Antibody Fv mutations at a helical site on an HTH cro/C1-type domain-containing protein

This site on an HTH cro/C1-type domain-containing protein poses a problem of mixed chemistry. Its helices and loops place nonpolar side chains beside acidic groups, basic groups and exposed backbone, so a binder must cover the greasy surface without leaving buried polar atoms unpaired. The binder here is an antibody Fv with a heavy chain (HC) and a light chain (LC).

Target sequence: MQIRPIHTDQDYRAALKQVSVLFDNEPEPGTPEGDYFDVMITLIEAYEARQFPVDLPNPIEAIKFRMEQSGLSAADLAPAIGRTNRVYEVLNGKRALTLPMIWKLHQLFGIPAQSLIKPGKSV

Starting Fv sequence: VH: EVQLLESGGGLVQPGGSLRLSCAASGFISKQDMLSWVRQAPGKGLEWVSSILVSSGRTYYADSVKGRFTISRDNSKNTLYLQMNSLRAEDTAVYYCARLNFDDESDDKDPHVWGQGTTVTVSS VL: QAVLTQPASLSASPGASASLTCTLRSGLSIGGLTVYWYQQKPGSPPQYLLRYMTDSDKQQGSGVPSRFSGSKDASANAGILLISGLQSEDEADYYCMILYYMEEVFGGGTKLTVL

Predicted complex (target, then binder):
Amino acid sequence: MQIRPIHTDQDYRAALKQVSVLFDNEPEPGTPEGDYFDVMITLIEAYEARQFPVDLPNPIEAIKFRMEQSGLSAADLAPAIGRTNRVYEVLNGKRALTLPMIWKLHQLFGIPAQSLIKPGKSV
Amino acid sequence: EVQLLESGGGLVQPGGSLRLSCAASGFISKQDMLSWVRQAPGKGLEWVSSILVSSGRTYYADSVKGRFTISRDNSKNTLYLQMNSLRAEDTAVYYCARLNFDDESDDKDPHVWGQGTTVTVSS
Amino acid sequence: QAVLTQPASLSASPGASASLTCTLRSGLSIGGLTVYWYQQKPGSPPQYLLRYMTDSDKQQGSGVPSRFSGSKDASANAGILLISGLQSEDEADYYCMILYYMEEVFGGGTKLTVL
């Protein structure tokens, strides 16, 4: 069994085919075949992370996710965004986040700043 | 114009209880946060507790968690602070305050303070 | 936990300027925070002066003279209250405050003396 880097889609498909046989009869951990299996899975996962990166959620989805996670209503965001109708306009995509709003959302509610810097959809 | 008036301060023994009231006149909005802030004799300002008007969500300083309860009666436009298990270090002037987060409001003083009520915890 | 530090006292002459500092010491950047400022005279409650986050996100309190202004010193990680043209009535205690995770954090206060 030879371990090779995965650079191309052809390499990736070959690696998947090789490990799929081992999934049916998974080798014992700590054996030469088990070590090969573990290394091949690691290489496959690294290639998938490079080729199919998970997109960051858009800023509105990030805010809504934090609201659900923390039990926050739209009105509770007033300290970061201002009056309630502005909060609803931001959540509905009708008003863009400003840099001060992003910093306040991050500092007051713990929303990761990188999740908020992606521009909202424009008209 | 918002005006705040505290009452209910007095002399109490350690381990005792006291309830402070803050009567608000004028308009209290969904963008307001109502707070209690105390000042021990010859000392600085120390935040005690806050409540968001929008949701009733509450926040407490670590020094008072489990002993103090902030609450609000919307029908009477009144803020309360229930203080239980009082200690000598709770001796202070207690201020009621309102912080408005509407940056487009005609309200020229977003942070309004009451005159304070004195709590003395002594044997 | 966020901690704001202010000098205990500051003295300046009438007509001079005073620069009151409010230093954040928790590994947080003051740049992302709104700094609120208050004046307190003996026997009176605190009075709101102004808030400052950026030059485009600031607000002056009602009746607060324009000689009071807010800024920040990024190298010191501090909010600044500048009082120019000092008058005898400016003698007071001055507090800064930030909101952090919805908790109000006050500085220890600075006693300004106008001599």

All structures and binding outcomes described here are computed, and none has been measured. Numbering is sequential along each chain. Binder residues carry HC or LC, and all others belong to the target. Each mutant is compared with the parent sequence, meaning the best design up to that point.

LC Leu99Ile alters a CDR-L3 residue that only grazes target Leu108. Predicted binding is essentially unchanged, and the parent sequence stays. The pose shifts, with the isoleucine resting against Leu108 and making a backbone hydrogen bond to Gln107. HC contacts are both gained and lost, so the changes may cancel.

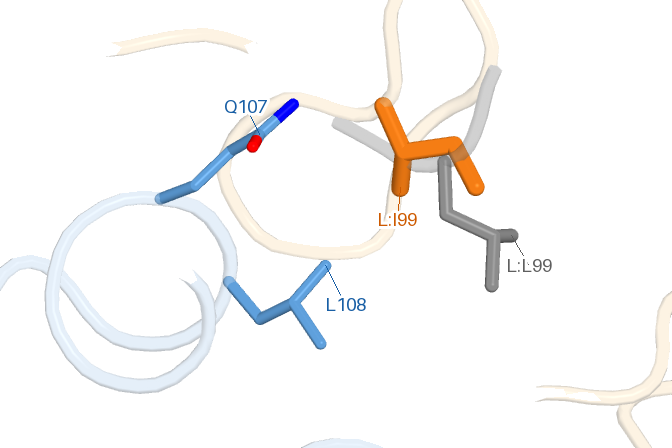
LC Leu99Ile beside target Gln107 and Leu108, with the old side chain in gray, the new one in orange and target residues in blue. The close-ups each come from a single predicted structure, whose polar contacts are dashed; the discussion ignores those that don't recur across predictions.

LC Met102Ala shortens a CDR-L3 side chain that lies against target Pro79, Leu108 and Phe109. The mutation is predicted to weaken binding and is not kept. No reliable pose emerges, but alanine is probably too short to cover this nonpolar patch.

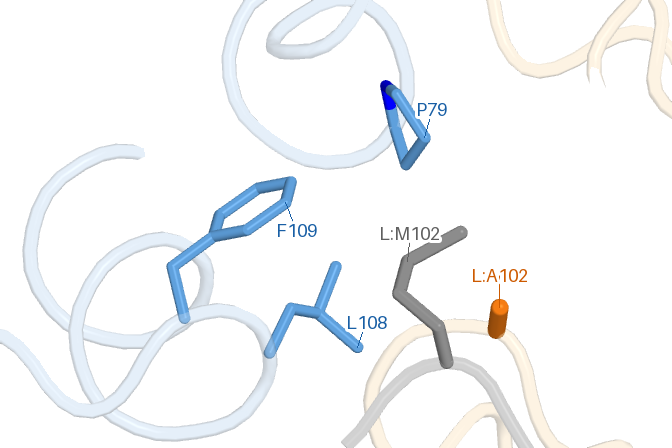
LC Met102Ala laid onto the parent pose, with target Pro79, Leu108 and Phe109.

In the same loop, LC Tyr100Asn replaces a ring in marginal contact with target Gln107 and Leu108. Modelled binding weakens, so the tyrosine stays. The mutant cannot be placed with confidence, and such light contacts do not explain the loss. The ring may help to shape the loop.

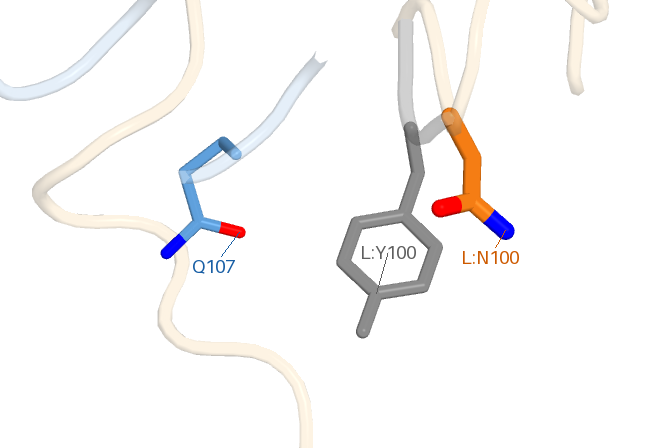
LC Tyr100Asn near target Gln107.

HC Phe101Leu changes the CDR-H3 residue that sits against target Ala78 and Pro79. This is predicted to weaken binding, and the mutant is dropped. Its pose is uncertain, although the smaller leucine plausibly covers less of the helix in this background.

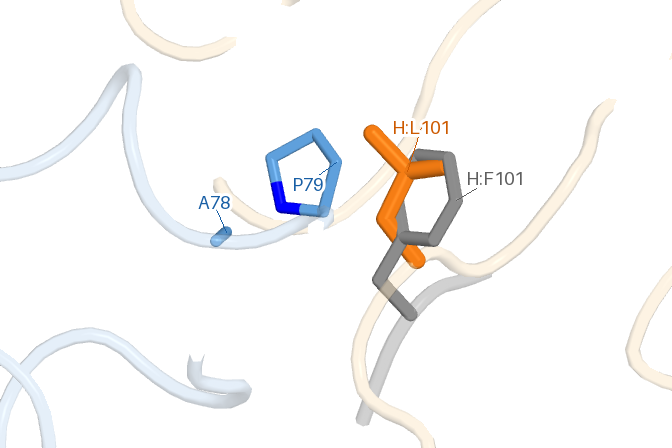
HC Phe101Leu laid onto the parent pose, with target Ala78 and Pro79.

LC Leu33Tyr/Asp57Tyr replaces a CDR-L1 leucine that touches target Gln107 and a CDR-L2 aspartate that forms a salt bridge with Lys104. The pair is predicted to strengthen binding and enters the parent sequence. LC Tyr33 still meets Gln107, while LC Tyr57 trades the salt bridge for packing against Pro100 and Trp103. The pose shifts, bringing HC Leu52 onto Pro79 and parting HC Gln31 from Arg83 and Thr84. Aromatic rings pack well against proline and tryptophan, which may explain the gain, but this mutant does not separate the two mutations.

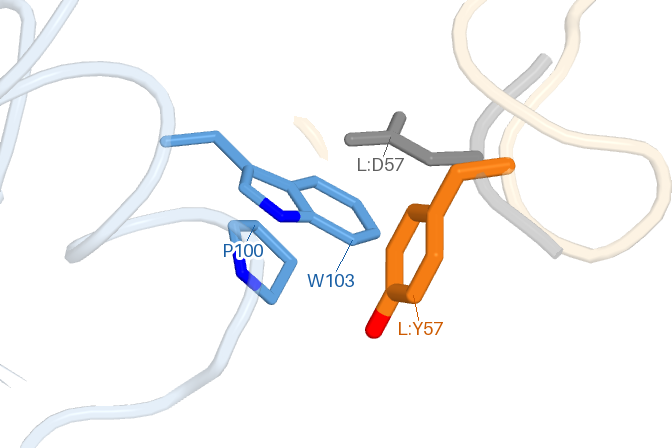
LC Asp57Tyr with target Pro100 and Trp103, the earlier binder laid onto the new pose.

HC Gln31His/LC Tyr101Ser alters a CDR-H1 contact with target Gly82 and a CDR-L3 tyrosine that covers Phe109 and Gly110 while pairing its backbone with that of Gln107. Predicted binding weakens sharply, and neither mutation is retained. Without a dependable pose or the single mutants, the loss cannot be assigned to either position.

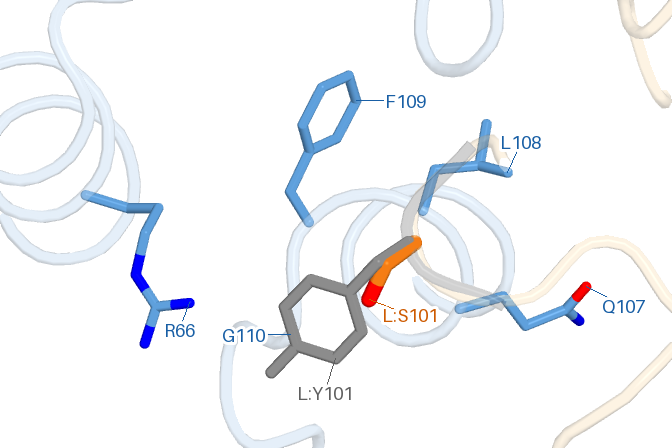
LC Tyr101Ser laid onto the parent pose, with target Gln107, Phe109 and Gly110 among the residues drawn.

LC Leu99Ile recurs in the updated parent sequence, where the leucine lies against target Leu108. It leaves predicted binding about level and is not adopted. Isoleucine keeps that contact, and HC Gln31 picks up Pro79. The two isomers appear interchangeable here.

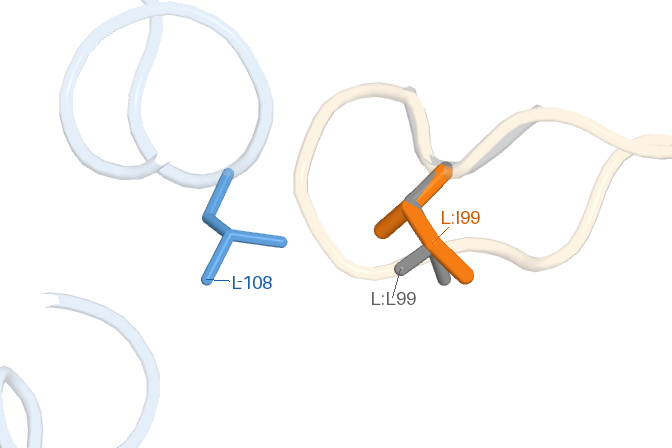
LC Leu99Ile with target Leu108, the earlier binder laid onto the new pose.

LC Leu99Tyr puts an aromatic ring at the same contact with target Leu108. The prediction is weaker binding, so leucine remains. Tyrosine still reaches Leu108, and the contacts offer no explanation. Its bulk or hydroxyl may fit poorly in a space that accepts leucine and isoleucine.

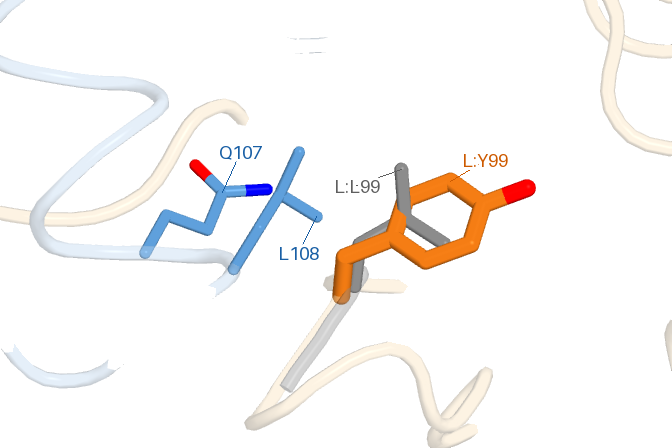
LC Leu99Tyr beside target Gln107 and Leu108.

HC Phe101Val/LC Tyr33Thr removes two rings. The phenylalanine now rests on target Pro79 and has a backbone hydrogen bond to Lys104, and the tyrosine lies against Gln107. Together the mutations are predicted to weaken binding and are set aside. Valine preserves the old contacts and threonine hydrogen bonds to Gln107, but LC Gly32 loses its backbone bond to Gln107, and LC Thr54 and LC Tyr57 leave Trp103. The smaller side chains may seat the LC loops less well, despite new contacts with Pro100 and Asp24.

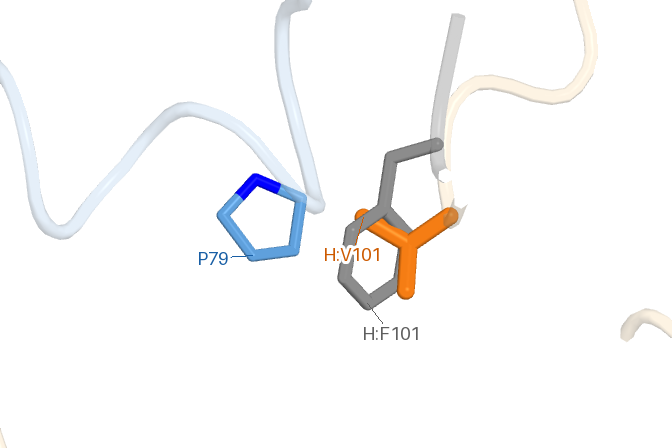
HC Phe101Val with target Pro79, the earlier binder laid onto the new pose.

LC Gly32Leu adds a side chain where CDR-L1 makes a backbone hydrogen bond to target Gln107. It is predicted to strengthen binding and is carried forward. The bond survives, and the leucine reaches His106. The likely benefit is extra buried surface at no cost to the existing polar contact.

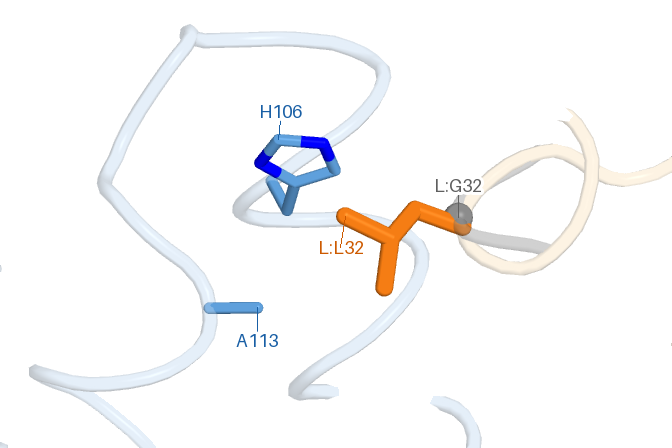
LC Gly32Leu with target His106 and Ala113, the earlier binder laid onto the new pose.

LC Tyr57Asp/Leu99Ile changes the ring on target Pro100 and Trp103 along with the leucine on Leu108. A large weakening of binding is predicted, and the parent sequence stands. The pose shifts and isoleucine holds Leu108, but aspartate scarcely reaches Pro100 or Trp103. Because LC Leu99Ile alone is neutral in earlier backgrounds, exchanging the ring for a short, charged group is the probable cause.

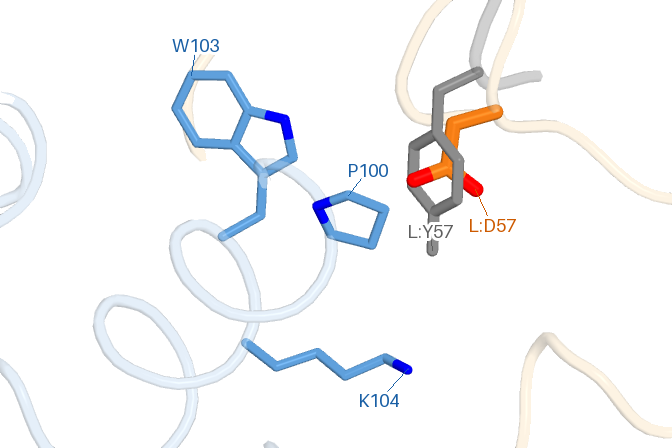
LC Tyr57Asp beside target Pro100, Trp103 and Lys104.

HC Leu52Ile/Arg57Gln lies in CDR-H2. The leucine contacts target Asp76 and Pro79, and the arginine forms a salt bridge with Asp76 and a hydrogen bond to the Gly71 backbone. The pair is predicted to weaken binding greatly and is discarded. In the shifted pose, isoleucine retains only Pro79 and glutamine merely brushes Asp76. Loss of the charge pair is a plausible cause, though the isoleucine may contribute.

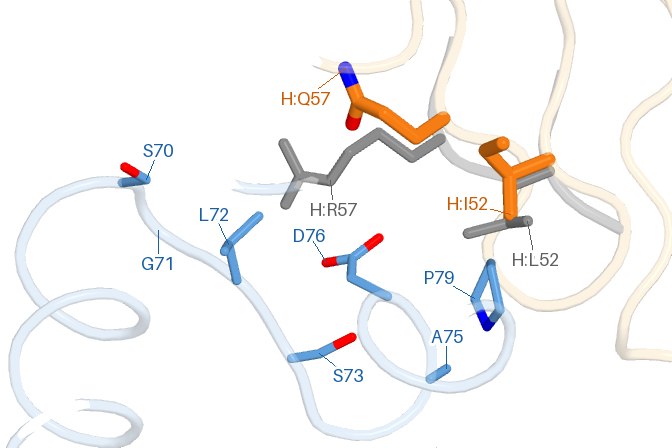
HC Leu52Ile/Arg57Gln with target residues including Gly71, Asp76 and Pro79.

LC Leu99Ile/Tyr101Asn changes the leucine on target Leu108 and the tyrosine that covers Phe109 and Gly110 and bonds to the Gln107 backbone. Computed binding strengthens, and both mutations join the parent sequence. Isoleucine stays on Leu108, while asparagine keeps the Gln107 bond and adds a hydrogen bond to the Gly110 backbone. Elsewhere, LC Tyr33 hydrogen bonds to His106, HC Phe101 packs against Lys104 and HC Gln31 meets Pro79. Given the earlier neutrality of LC Leu99Ile, an amide suited to exposed backbone is the likelier source of the gain, although it is not tested alone.

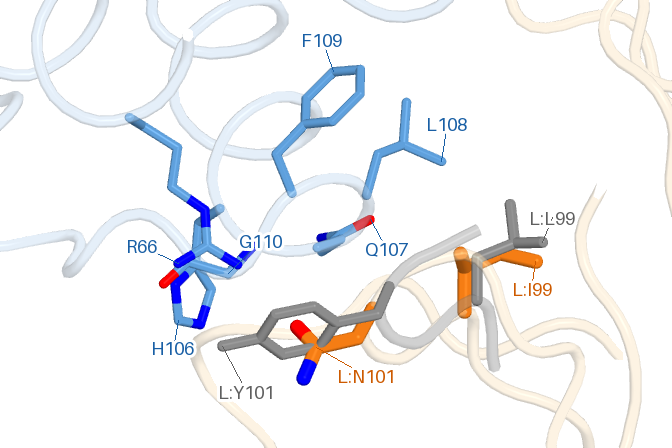
LC Leu99Ile/Tyr101Asn with target Arg66 and His106 through Gly110.

HC Phe101Leu/Asp103Glu alters the ring that now spans target Pro79, Lys104 and Leu108, together with a CDR-H3 aspartate paired with Lys104. The mutant is predicted to bind about as well as the parent sequence and does not replace it. Glutamate keeps the salt bridge and packs against Lys104. Leucine holds Lys104 and Leu108 but gives up the backbone bond to Lys104 and the contact with Pro79, which HC Met33 now touches. HC Glu104 moves from Arg86 to Thr98 and Pro100. Such compensation may explain why leucine is tolerated here and not in the starting design.

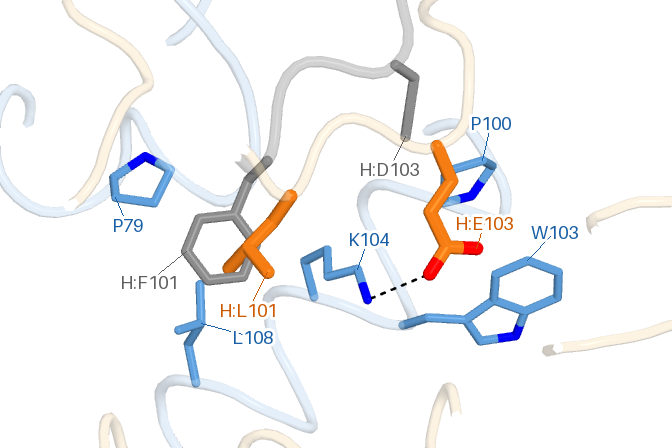
HC Phe101Leu/Asp103Glu with target residues including Pro79, Lys104 and Leu108.

HC Arg57Glu/Phe101Tyr reverses the charge of the residue contacting target Gly71, Leu72 and Asp76, and adds a hydroxyl to the ring on Pro79, Lys104 and Leu108. Binding is predicted to weaken severely, and neither mutation is kept. No trustworthy pose results. Repulsion from Asp76 is a reasonable suspect, but a buried hydroxyl could also be costly.

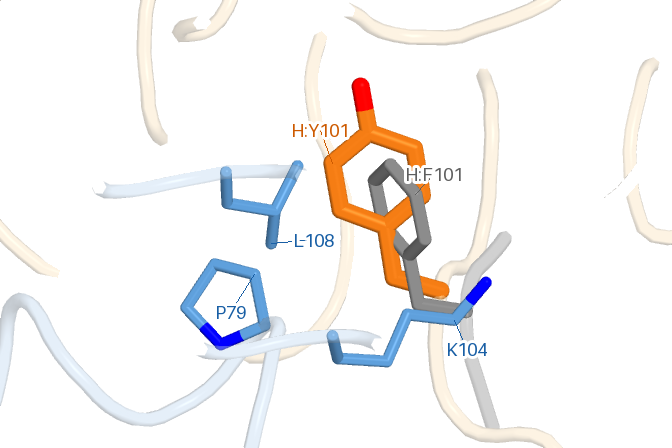
HC Phe101Tyr beside target Pro79, Lys104 and Leu108.

HC Lys30Asp reverses a charge in CDR-H1, where the lysine only skims target Ala78. The mutation is predicted to strengthen binding and is retained. Aspartate makes just glancing contact with Ala78 and Pro79, so packing does not account for the result. A better electrostatic match to the region around Arg83 is one possibility.

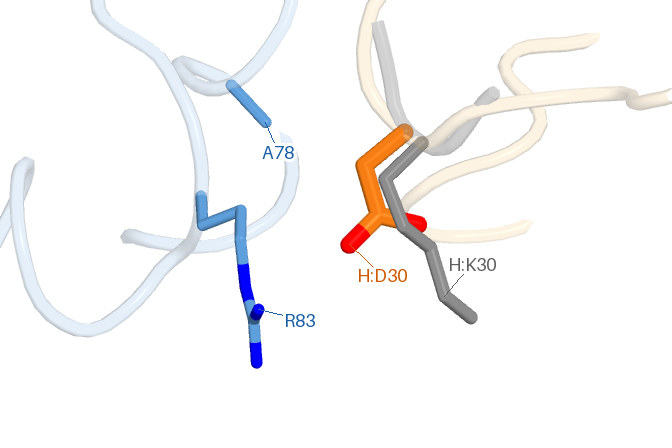
HC Lys30Asp with target Ala78 and Arg83, the earlier binder laid onto the new pose.

HC Phe101Glu puts a carboxylate in place of the ring on target Pro79, Lys104 and Leu108. Predicted binding becomes far weaker, and phenylalanine stays. Glutamate keeps the packing and backbone bond at Lys104 but loses Pro79 and Leu108, while HC Gln31 and LC Leu32 lose backbone bonds to Pro79 and Gln107, respectively. A charge probably suits this largely nonpolar patch poorly, even with a lysine alongside.

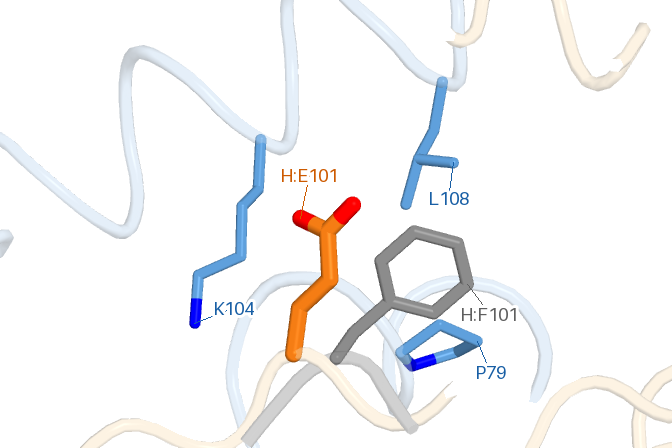
HC Phe101Glu beside target Pro79, Lys104 and Leu108.

The best design of the series combines HC Lys30Asp with LC Gly32Leu/Leu33Tyr/Asp57Tyr/Leu99Ile/Tyr101Asn. It is predicted to bind far more strongly than the starting Fv, and its interface is modelled with confidence.

Final Fv sequence: VH: EVQLLESGGGLVQPGGSLRLSCAASGFISDQDMLSWVRQAPGKGLEWVSSILVSSGRTYYADSVKGRFTISRDNSKNTLYLQMNSLRAEDTAVYYCARLNFDDESDDKDPHVWGQGTTVTVSS VL: QAVLTQPASLSASPGASASLTCTLRSGLSIGLYTVYWYQQKPGSPPQYLLRYMTDSYKQQGSGVPSRFSGSKDASANAGILLISGLQSEDEADYYCMIIYNMEEVFGGGTKLTVL

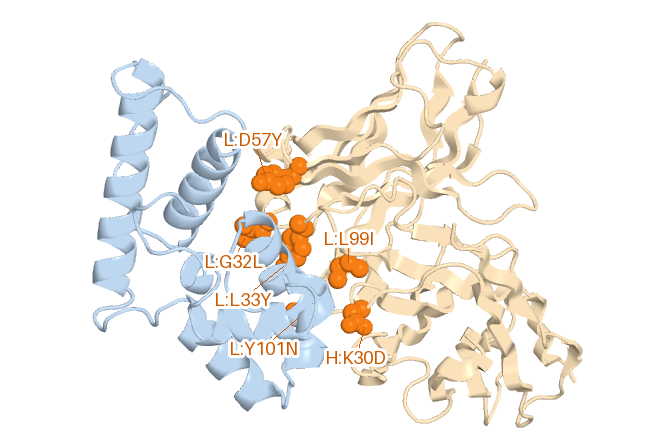
The final complex, with the target in pale blue, the binder in pale orange and side chains that differ from the start as orange spheres.

Against this target, the predictions favor nonpolar coverage of Pro79, Leu108 and Phe109, supplied by phenylalanine at HC 101, methionine at LC 102 and either leucine or isoleucine at LC 99. They also favor an aromatic ring at LC 57 over Pro100 and Trp103, and a leucine at LC 32 that reaches His106 and Ala113. Tyrosine at LC 33 and leucine at HC 52 extend this packing, although the evidence for each comes only from paired mutations.

Around that core, the preferred models pair HC Arg57 with Asp76, an acidic residue at HC 103 with Lys104, and LC Asn101 with the Gly110 backbone. They preserve backbone hydrogen bonds to Gln107 and favor aspartate over lysine at HC 30. The predictions argue against a carboxylate at HC 101 or LC 57, alanine at LC 102, tyrosine at LC 99 and asparagine at LC 100. With less certainty, since it never changes alone, they also argue against giving up the positive charge at HC 57.